Mutations in a nanobody against an Xre type transcriptional regulator

The target is an Xre type transcriptional regulator from the Rhizobium/Agrobacterium group.

Target sequence: MSRVKDDPSGNAVDVSTLKALSFQERLAIGLRRLKAERGLSNKDLAEQLGVSEAYMSQVTRAMRDVKLSTLDKMQREWNVIIEDLLRVTEDDLSRIEALKAHRGKKKAPETTS

Starting nanobody, numbered sequentially along the chain: QVQLQESGGGLVQPGGSLRLSCAASGRTSDTVASSWFRQAPGKEREFVAVALVFGGLTFYADSVQGRFTVSRDDAKNTVYLQMNSLKPEDTAVYYCAIRTKSSAGGYYDYWGQGTQVTVSS

Modelled complex:
């Protein structure tokens, strides 16, 4: 059978665009995705990771240069593959647009920004 | 090459508002992020805000979150910084900067000359 396999790289953003994003920005984008997929707040993620809400807020705003050991902790405590969390795709754009539309129908922007 | 020119700085009272503009000219099609930085006398230059082309996402320094808004007008190759609820500690020279597809992540290859914002009663 020669069914064409869905190729995740077909949704990948341009390599030049990806390389120009900082890792803090990639992490923030990945966290927006994770929060949306699991219906979690910054408070929930902070509790799971054992950090303050202030720390988590800084991470989701791309303001924190996290340590590599913090990435290990994120992988363990959130049960994620860190490479997937840091991967930015065209699906992230669609999800961001969906979150913007949903935010207009819900309370407080923290869940989308 | 890209040239950046800030405008809109000036003197404003505490609690007031000001809107900065940064017009880009030259080869702008490769822009991936537009950002604002500021530098107060005797202090290091600090990040204020960034607008990514990707998803129109924006990020802000803690000190300005909720008061400042960065936006882009791609048709005019211009980025804006709307500054509300201004405080004396916002006094600084404000610089715009851009990252392009050829930049290393987190680095800004092109910078404006800066525009002075003074918040004083």
């Amino acid at each position: 059978m020669s069914r064409v396999k869905d190729d995740p790289s077909g949704n990948a953003v341009d390599v030049s665009t990806l390389k120009a994003l900082s890792f803090q920005e990639r992490l923030a984008i990945g966290l927006r995705r994770l929060k949306a997929e699991r219906g979690l707040s910054n408070k929930d993620l902070a509790e799971q990771l054992g950090v303050s809400e202030a720390y988590m807020s800084q991470v989701t705003r791309a303001m924190r240069d996290v340590k590599l050991s913090t990435l290990d902790k994120m992988q363990r405590e959130w049960n994620v593959i860190i490479e997937d969390l840091l991967r930015v795709t065209e699906d992230d754009l669609s999800r961001i647009e969906a979150l913007k539309a949903h935010r207009g129908k819900k309370k407080a922007p923290e869940t989308t920004s | 090459q890209v040239q950046l020119q800030e405008s809109g700085g000036g003197l404003v009272q505490p609690g007031g508002s000001l809107r900065l503009s940064c017009a880009a000219s030259g080869r702008t099609s490769d822009t991936v992020a537009s950002s604002w930085f500021r530098q107060a006398p005797g202090k290091e230059r600090e990040f204020v805000a960034v607008a990514l082309v990707f998803g129109g996402l924006t990020f802000y320094a803690d000190s300005v979150q909720g008061r400042f808004t960065v936006s882009r007008d791609d048709a005019k190759n211009t980025v804006y910084l709307q500054m509300n609820s201004l405080k004396p500690e916002d006094t600084a020279v404000y610089y715009c900067a851009i990252r392009t597809k050829s930049s290393a992540g987190g680095y800004y290859d092109y910078w404006g000359q800066g525009t002075q914002v003074t918040v004083s009663s």

All structures and binding outcomes here are computational predictions, and none has been measured.

The first candidate applies K101R/G105S to the starting nanobody, the initial reference. In CDR3, K101 rests against target S16, and G105 forms a backbone hydrogen bond with target K19. The candidate scores below the reference. It has no reliable pose, and the cost could come from the bulkier arginine, the loss of a flexible glycine, or both.

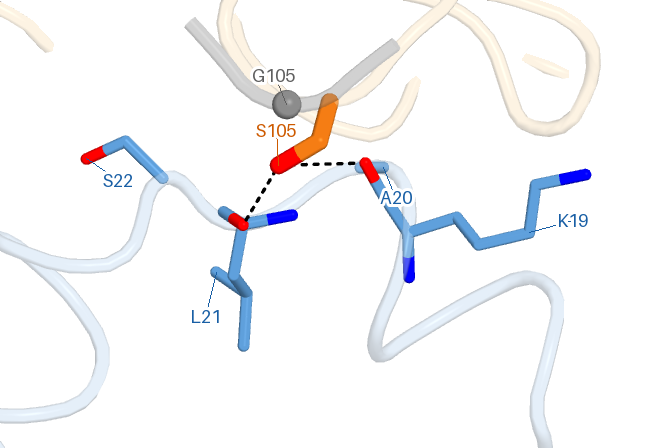
G105S near target K19 to S22, with the old side chain gray, the new one orange and target residues blue. Each close-up shows one of several predicted models, with close polar atoms joined by dashes; the text goes by what most predictions agree on, which may be fewer bonds.

L57D/F59Q changes CDR2, where L57 touches target I29 and I96, and F59 lies against target E25, A28, R61 and A62. This pair scores far below the reference. No dependable pose emerges, plausibly because polar groups replace side chains that covered nonpolar surface.

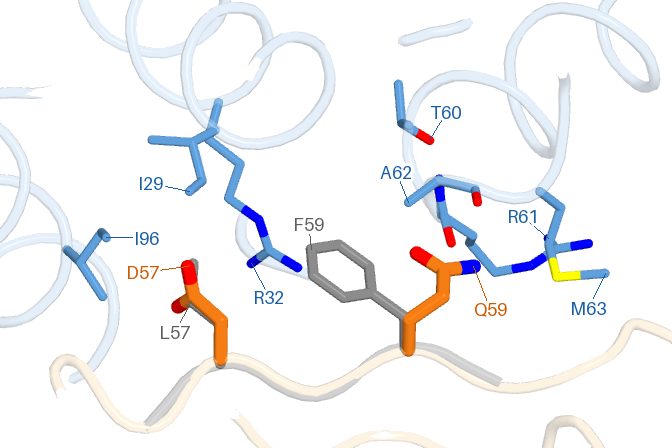
L57D/F59Q laid onto the reference pose, near target I29, R32, R61, A62 and I96.

K101L alters only the CDR3 lysine beside target S16. It scores below the reference. The binding mode is uncertain, but leucine lacks lysine's reach and charge, which may matter at this polar patch.

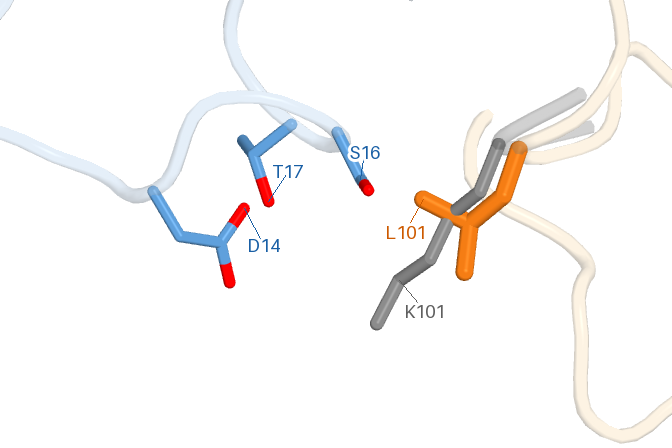
K101L beside target D14, S16 and T17.

In V50P/T100V, the original CDR2 valine grazes target E25 and the CDR3 threonine grazes target A20. The result falls far below the reference. The complex cannot be placed with confidence. Since little direct contact is at stake, a disturbance of the nanobody's own structure is a possible cause.

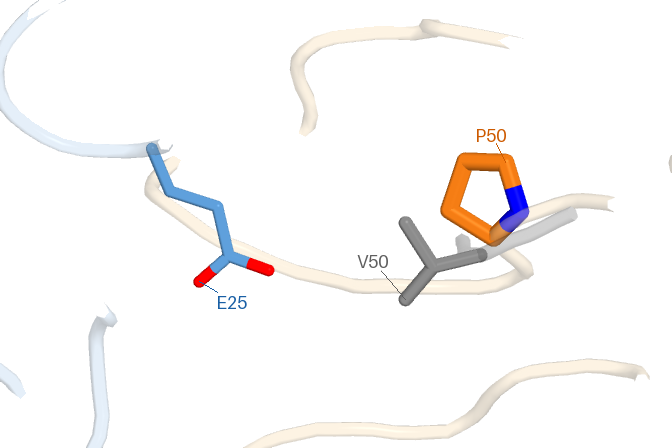
V50P laid onto the reference pose, near target E25.

V32Y/G105L replaces a CDR1 valine touching target A20 and the CDR3 glycine bonded to the backbone of target K19. It scores far below the reference. No clear pose is found, and either larger side chain could crowd this closely approached stretch of the target.

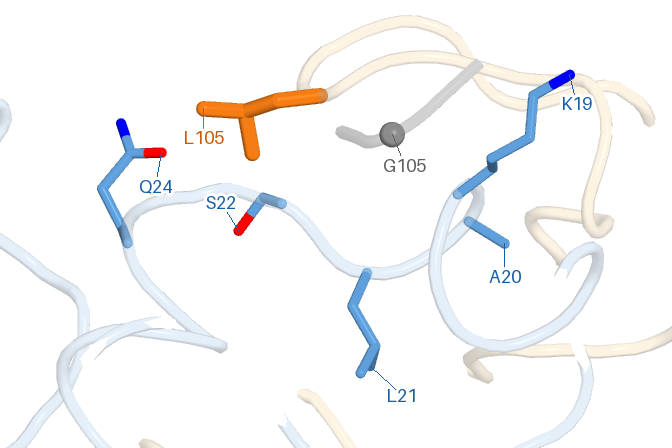
G105L laid onto the reference pose, near target K19 to S22 and Q24.

F54Y/G56I changes neighboring CDR2 positions. F54 contacts target V13, I29, V88, L93 and I96, while G56 only brushes target K100. The candidate scores above the reference and replaces it. Y54 hydrogen bonds to target E90 and lies against L93 and S94, and I56 meets target S94 and R95. Nanobody V32, V53 and F59 also gain contacts with target L21, L93 and R32, respectively. The added hydroxyl and nonpolar surface may both help, though their effects cannot be separated.

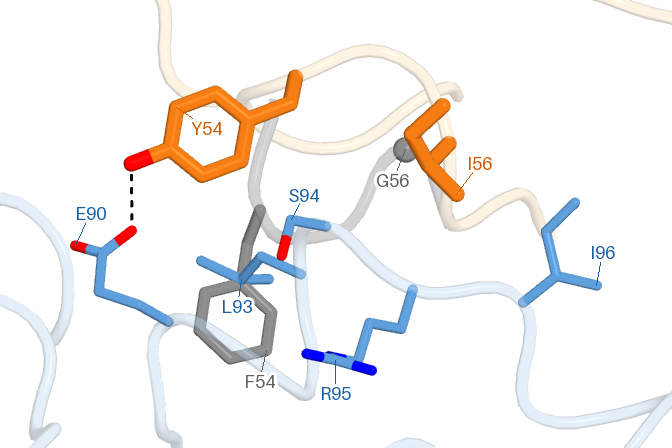
F54Y/G56I with the old binder laid onto the new pose, near target E90 and L93 to I96.

L57K/F59L follows in CDR2. Here L57 touches target I29 and R32, and F59 spans target E25, A28, R32, R61 and A62. This candidate scores below the reference. The nanobody binds in a different predicted pose, with K57 forming a salt bridge to target E90 and both new residues touching target L93. The ion pair apparently does not make up for the packing lost.

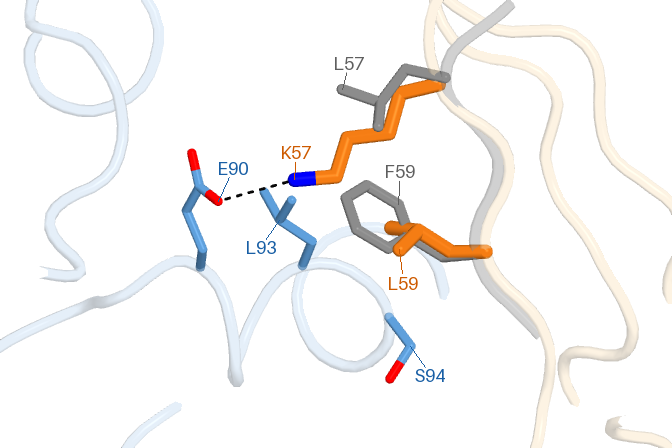
L57K/F59L with the old binder laid onto the new pose, near target E90, L93 and S94.

I56V/G106V shortens the CDR2 side chain on target S94 and R95 and replaces a CDR3 glycine that skims target A20 and S22. The pair lands far below the reference. Its pose is unresolved; reduced packing at 56 or a stiffer, more crowded CDR3 could be responsible.

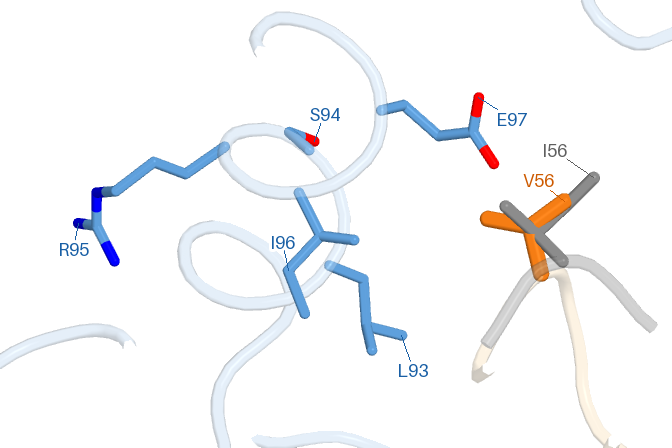
I56V near target L93 to E97.

L52M exchanges the CDR2 leucine lying against target L21 and E25. On its own, it scores far below the reference. No trustworthy pose results. Methionine is also hydrophobic, so the site probably depends on leucine's compact, branched shape.

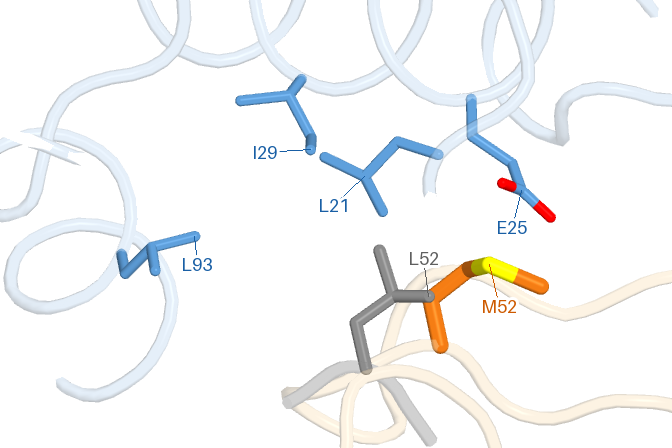
L52M among target L21, E25, I29 and L93.

The next candidate is T58S/G106D. In CDR2, T58 hydrogen bonds through its backbone to target R32, while G106 in CDR3 lightly touches target A20 and S22. It scores far below the reference. The docking is uncertain. Serine could in principle keep a backbone bond, which casts some suspicion on the loss of G106, but neither mutation is tested alone.

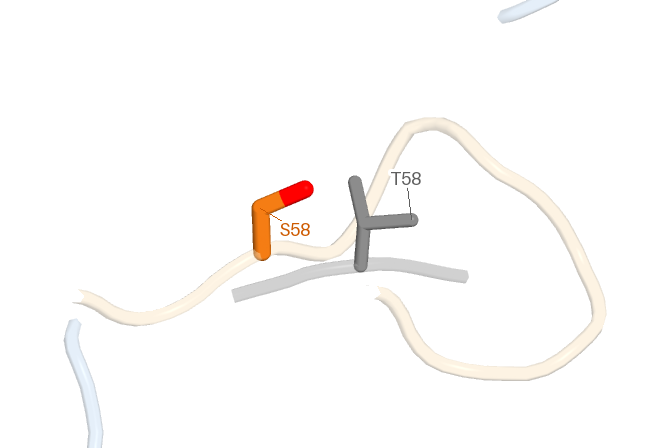
T58S, with no target residue close enough to be drawn.

K101T revisits the CDR3 lysine, which in the current reference forms a salt bridge with target D14 and touches S16. The mutation scores far below the reference. It yields no reliable pose. Like leucine, threonine cannot pair with an aspartate, suggesting that a long, positive side chain matters here.

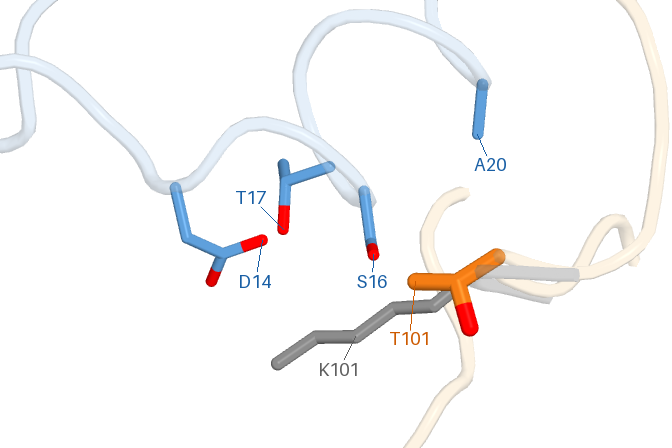
K101T laid onto the reference pose, near target D14, S16, T17 and A20.

V53P/A104S combines a CDR2 position touching target L93 with a CDR3 position at the fringe of target K19. Scoring above the reference, it is carried forward. P53 and S104 keep those same contacts, while nanobody V32 loses target L21 and nanobody L52 loses target E25. The contacts do not explain the gain, although proline might steady CDR2.

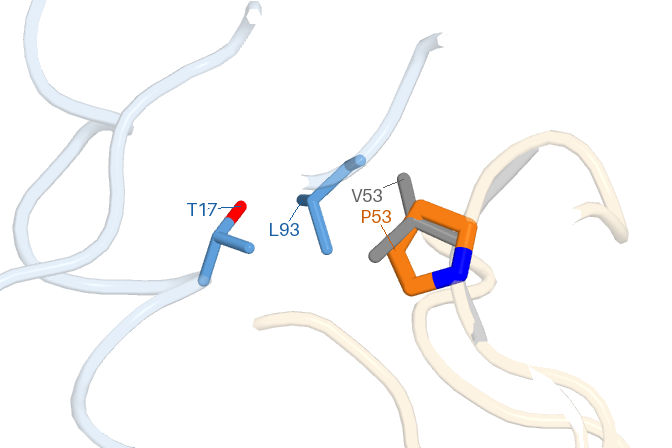
V53P near target T17 and L93.

L57I swaps the CDR2 leucine on target I29 and R32 for its isomer. It scores above the reference and takes its place. I57 keeps target I29 and trades R32 for L93. Branching nearer the backbone seems to fit it between these aliphatic side chains.

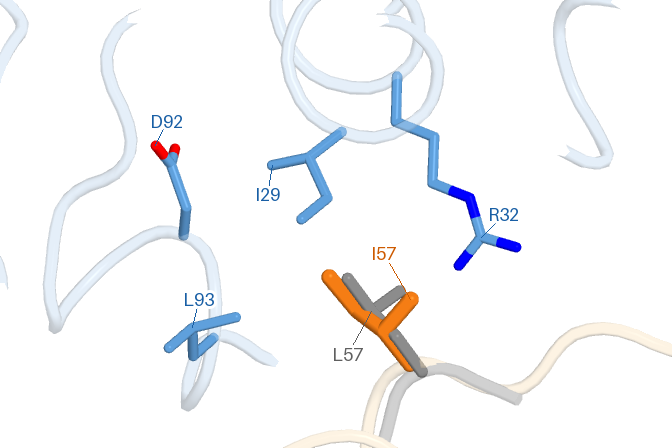
L57I among target I29, R32, D92 and L93.

S34M changes a CDR1 serine with no consistent target contact. This candidate scores above the reference and becomes the new one. M34 has no consistent contact either, and nanobody L52 loses a contact with target I29. Any benefit is probably indirect, perhaps through packing within the nanobody.

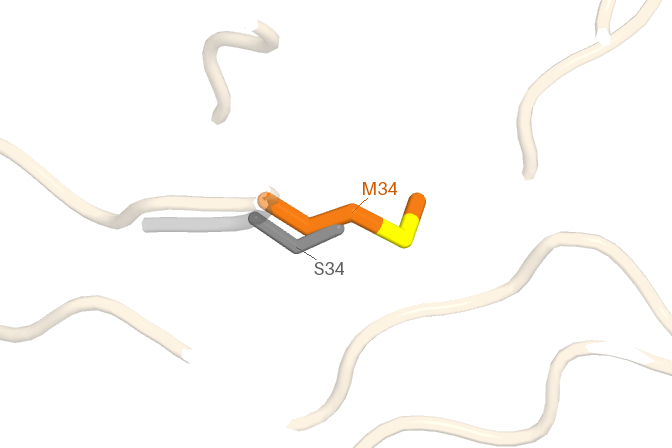
S34M, with no target residue close enough to be drawn.

S103L enlarges a CDR3 residue that only grazes target K19 and A20. It comes out far below the reference. L103 makes the same faint contacts, and the backbone of nanobody T58 regains its hydrogen bond to target R32. These contacts do not account for the drop; leucine may add exposed hydrophobic surface or alter the loop.

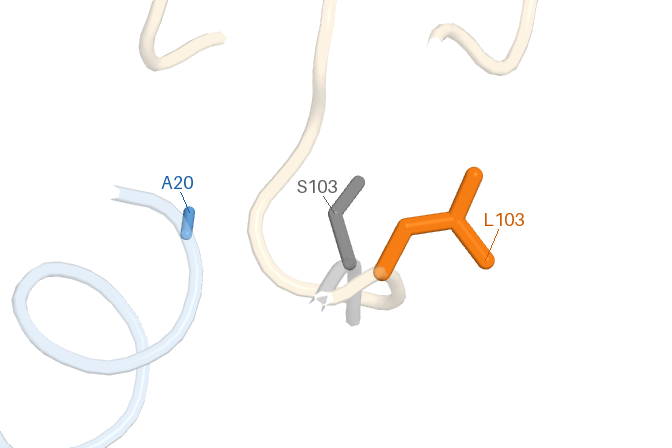
S103L near target A20.

I56W/I57E replaces the CDR2 isoleucines, of which I56 touches target S94 and I57 touches target I29 and L93. The candidate scores far below the reference. No convincing pose is obtained. Tryptophan may be too large, and glutamate would put a charge against nonpolar residues.

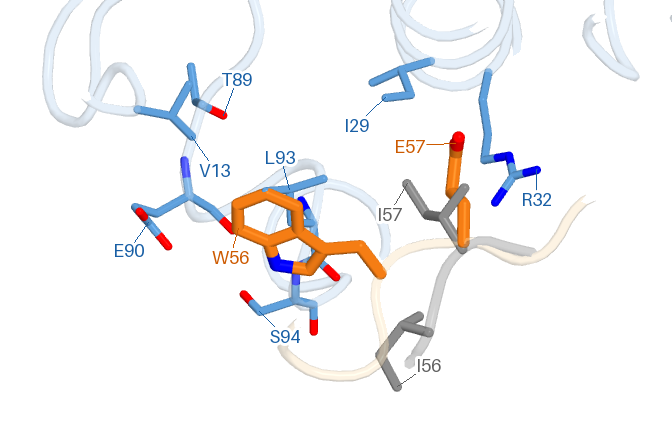
I56W/I57E laid onto the reference pose, near target I29, R32, E90, L93 and S94.

The best design overall is S34M/V53P/F54Y/G56I/L57I/A104S, which scores far above the start and has a confidently predicted interface.

Final sequence: QVQLQESGGGLVQPGGSLRLSCAASGRTSDTVAMSWFRQAPGKEREFVAVALPYGIITFYADSVQGRFTVSRDDAKNTVYLQMNSLKPEDTAVYYCAIRTKSSSGGYYDYWGQGTQVTVSS

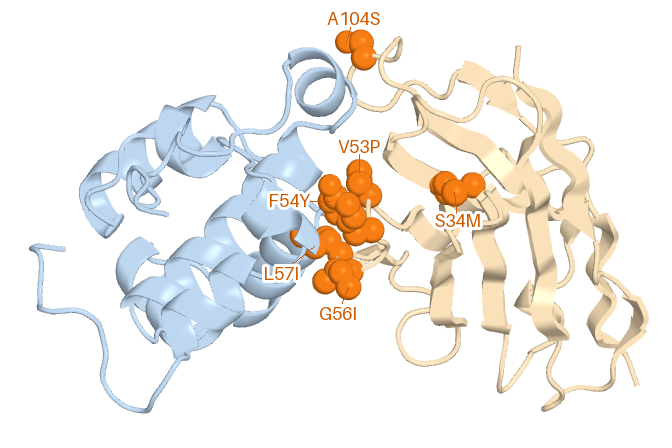
The final complex, with the target pale blue, the nanobody pale orange and side chains that differ from the start as orange spheres.

The predictions favor a largely hydrophobic CDR2 against this target. Nanobody L52, P53 and I57 gather around target L93, with L52 also reaching target L21 and I57 reaching target I29. Leucine is preferred to methionine at 52, and isoleucine to leucine at 57. Y54 supplies a hydrogen bond to target E90, I56 covers target S94, and the aromatic F59 spans target E25, A28, R61 and A62. Away from the contact surface, methionine is favored over serine at 34.

Charged nanobody residues provide the predicted anchors: K101 pairs with target D14, R99 with target E25, and framework D62 with target R61, though only K101 is probed by mutation. R99 and G105 also hydrogen bond to the target backbone at A20 and K19, respectively, and V32 sits against target T17 and A20.

The predictions argue against uncharged replacements for K101 and against leucine at 103. On evidence from paired mutations only, they also favor keeping V32, V50, F59, T100 and the glycines at 105 and 106, and avoiding charge at 57.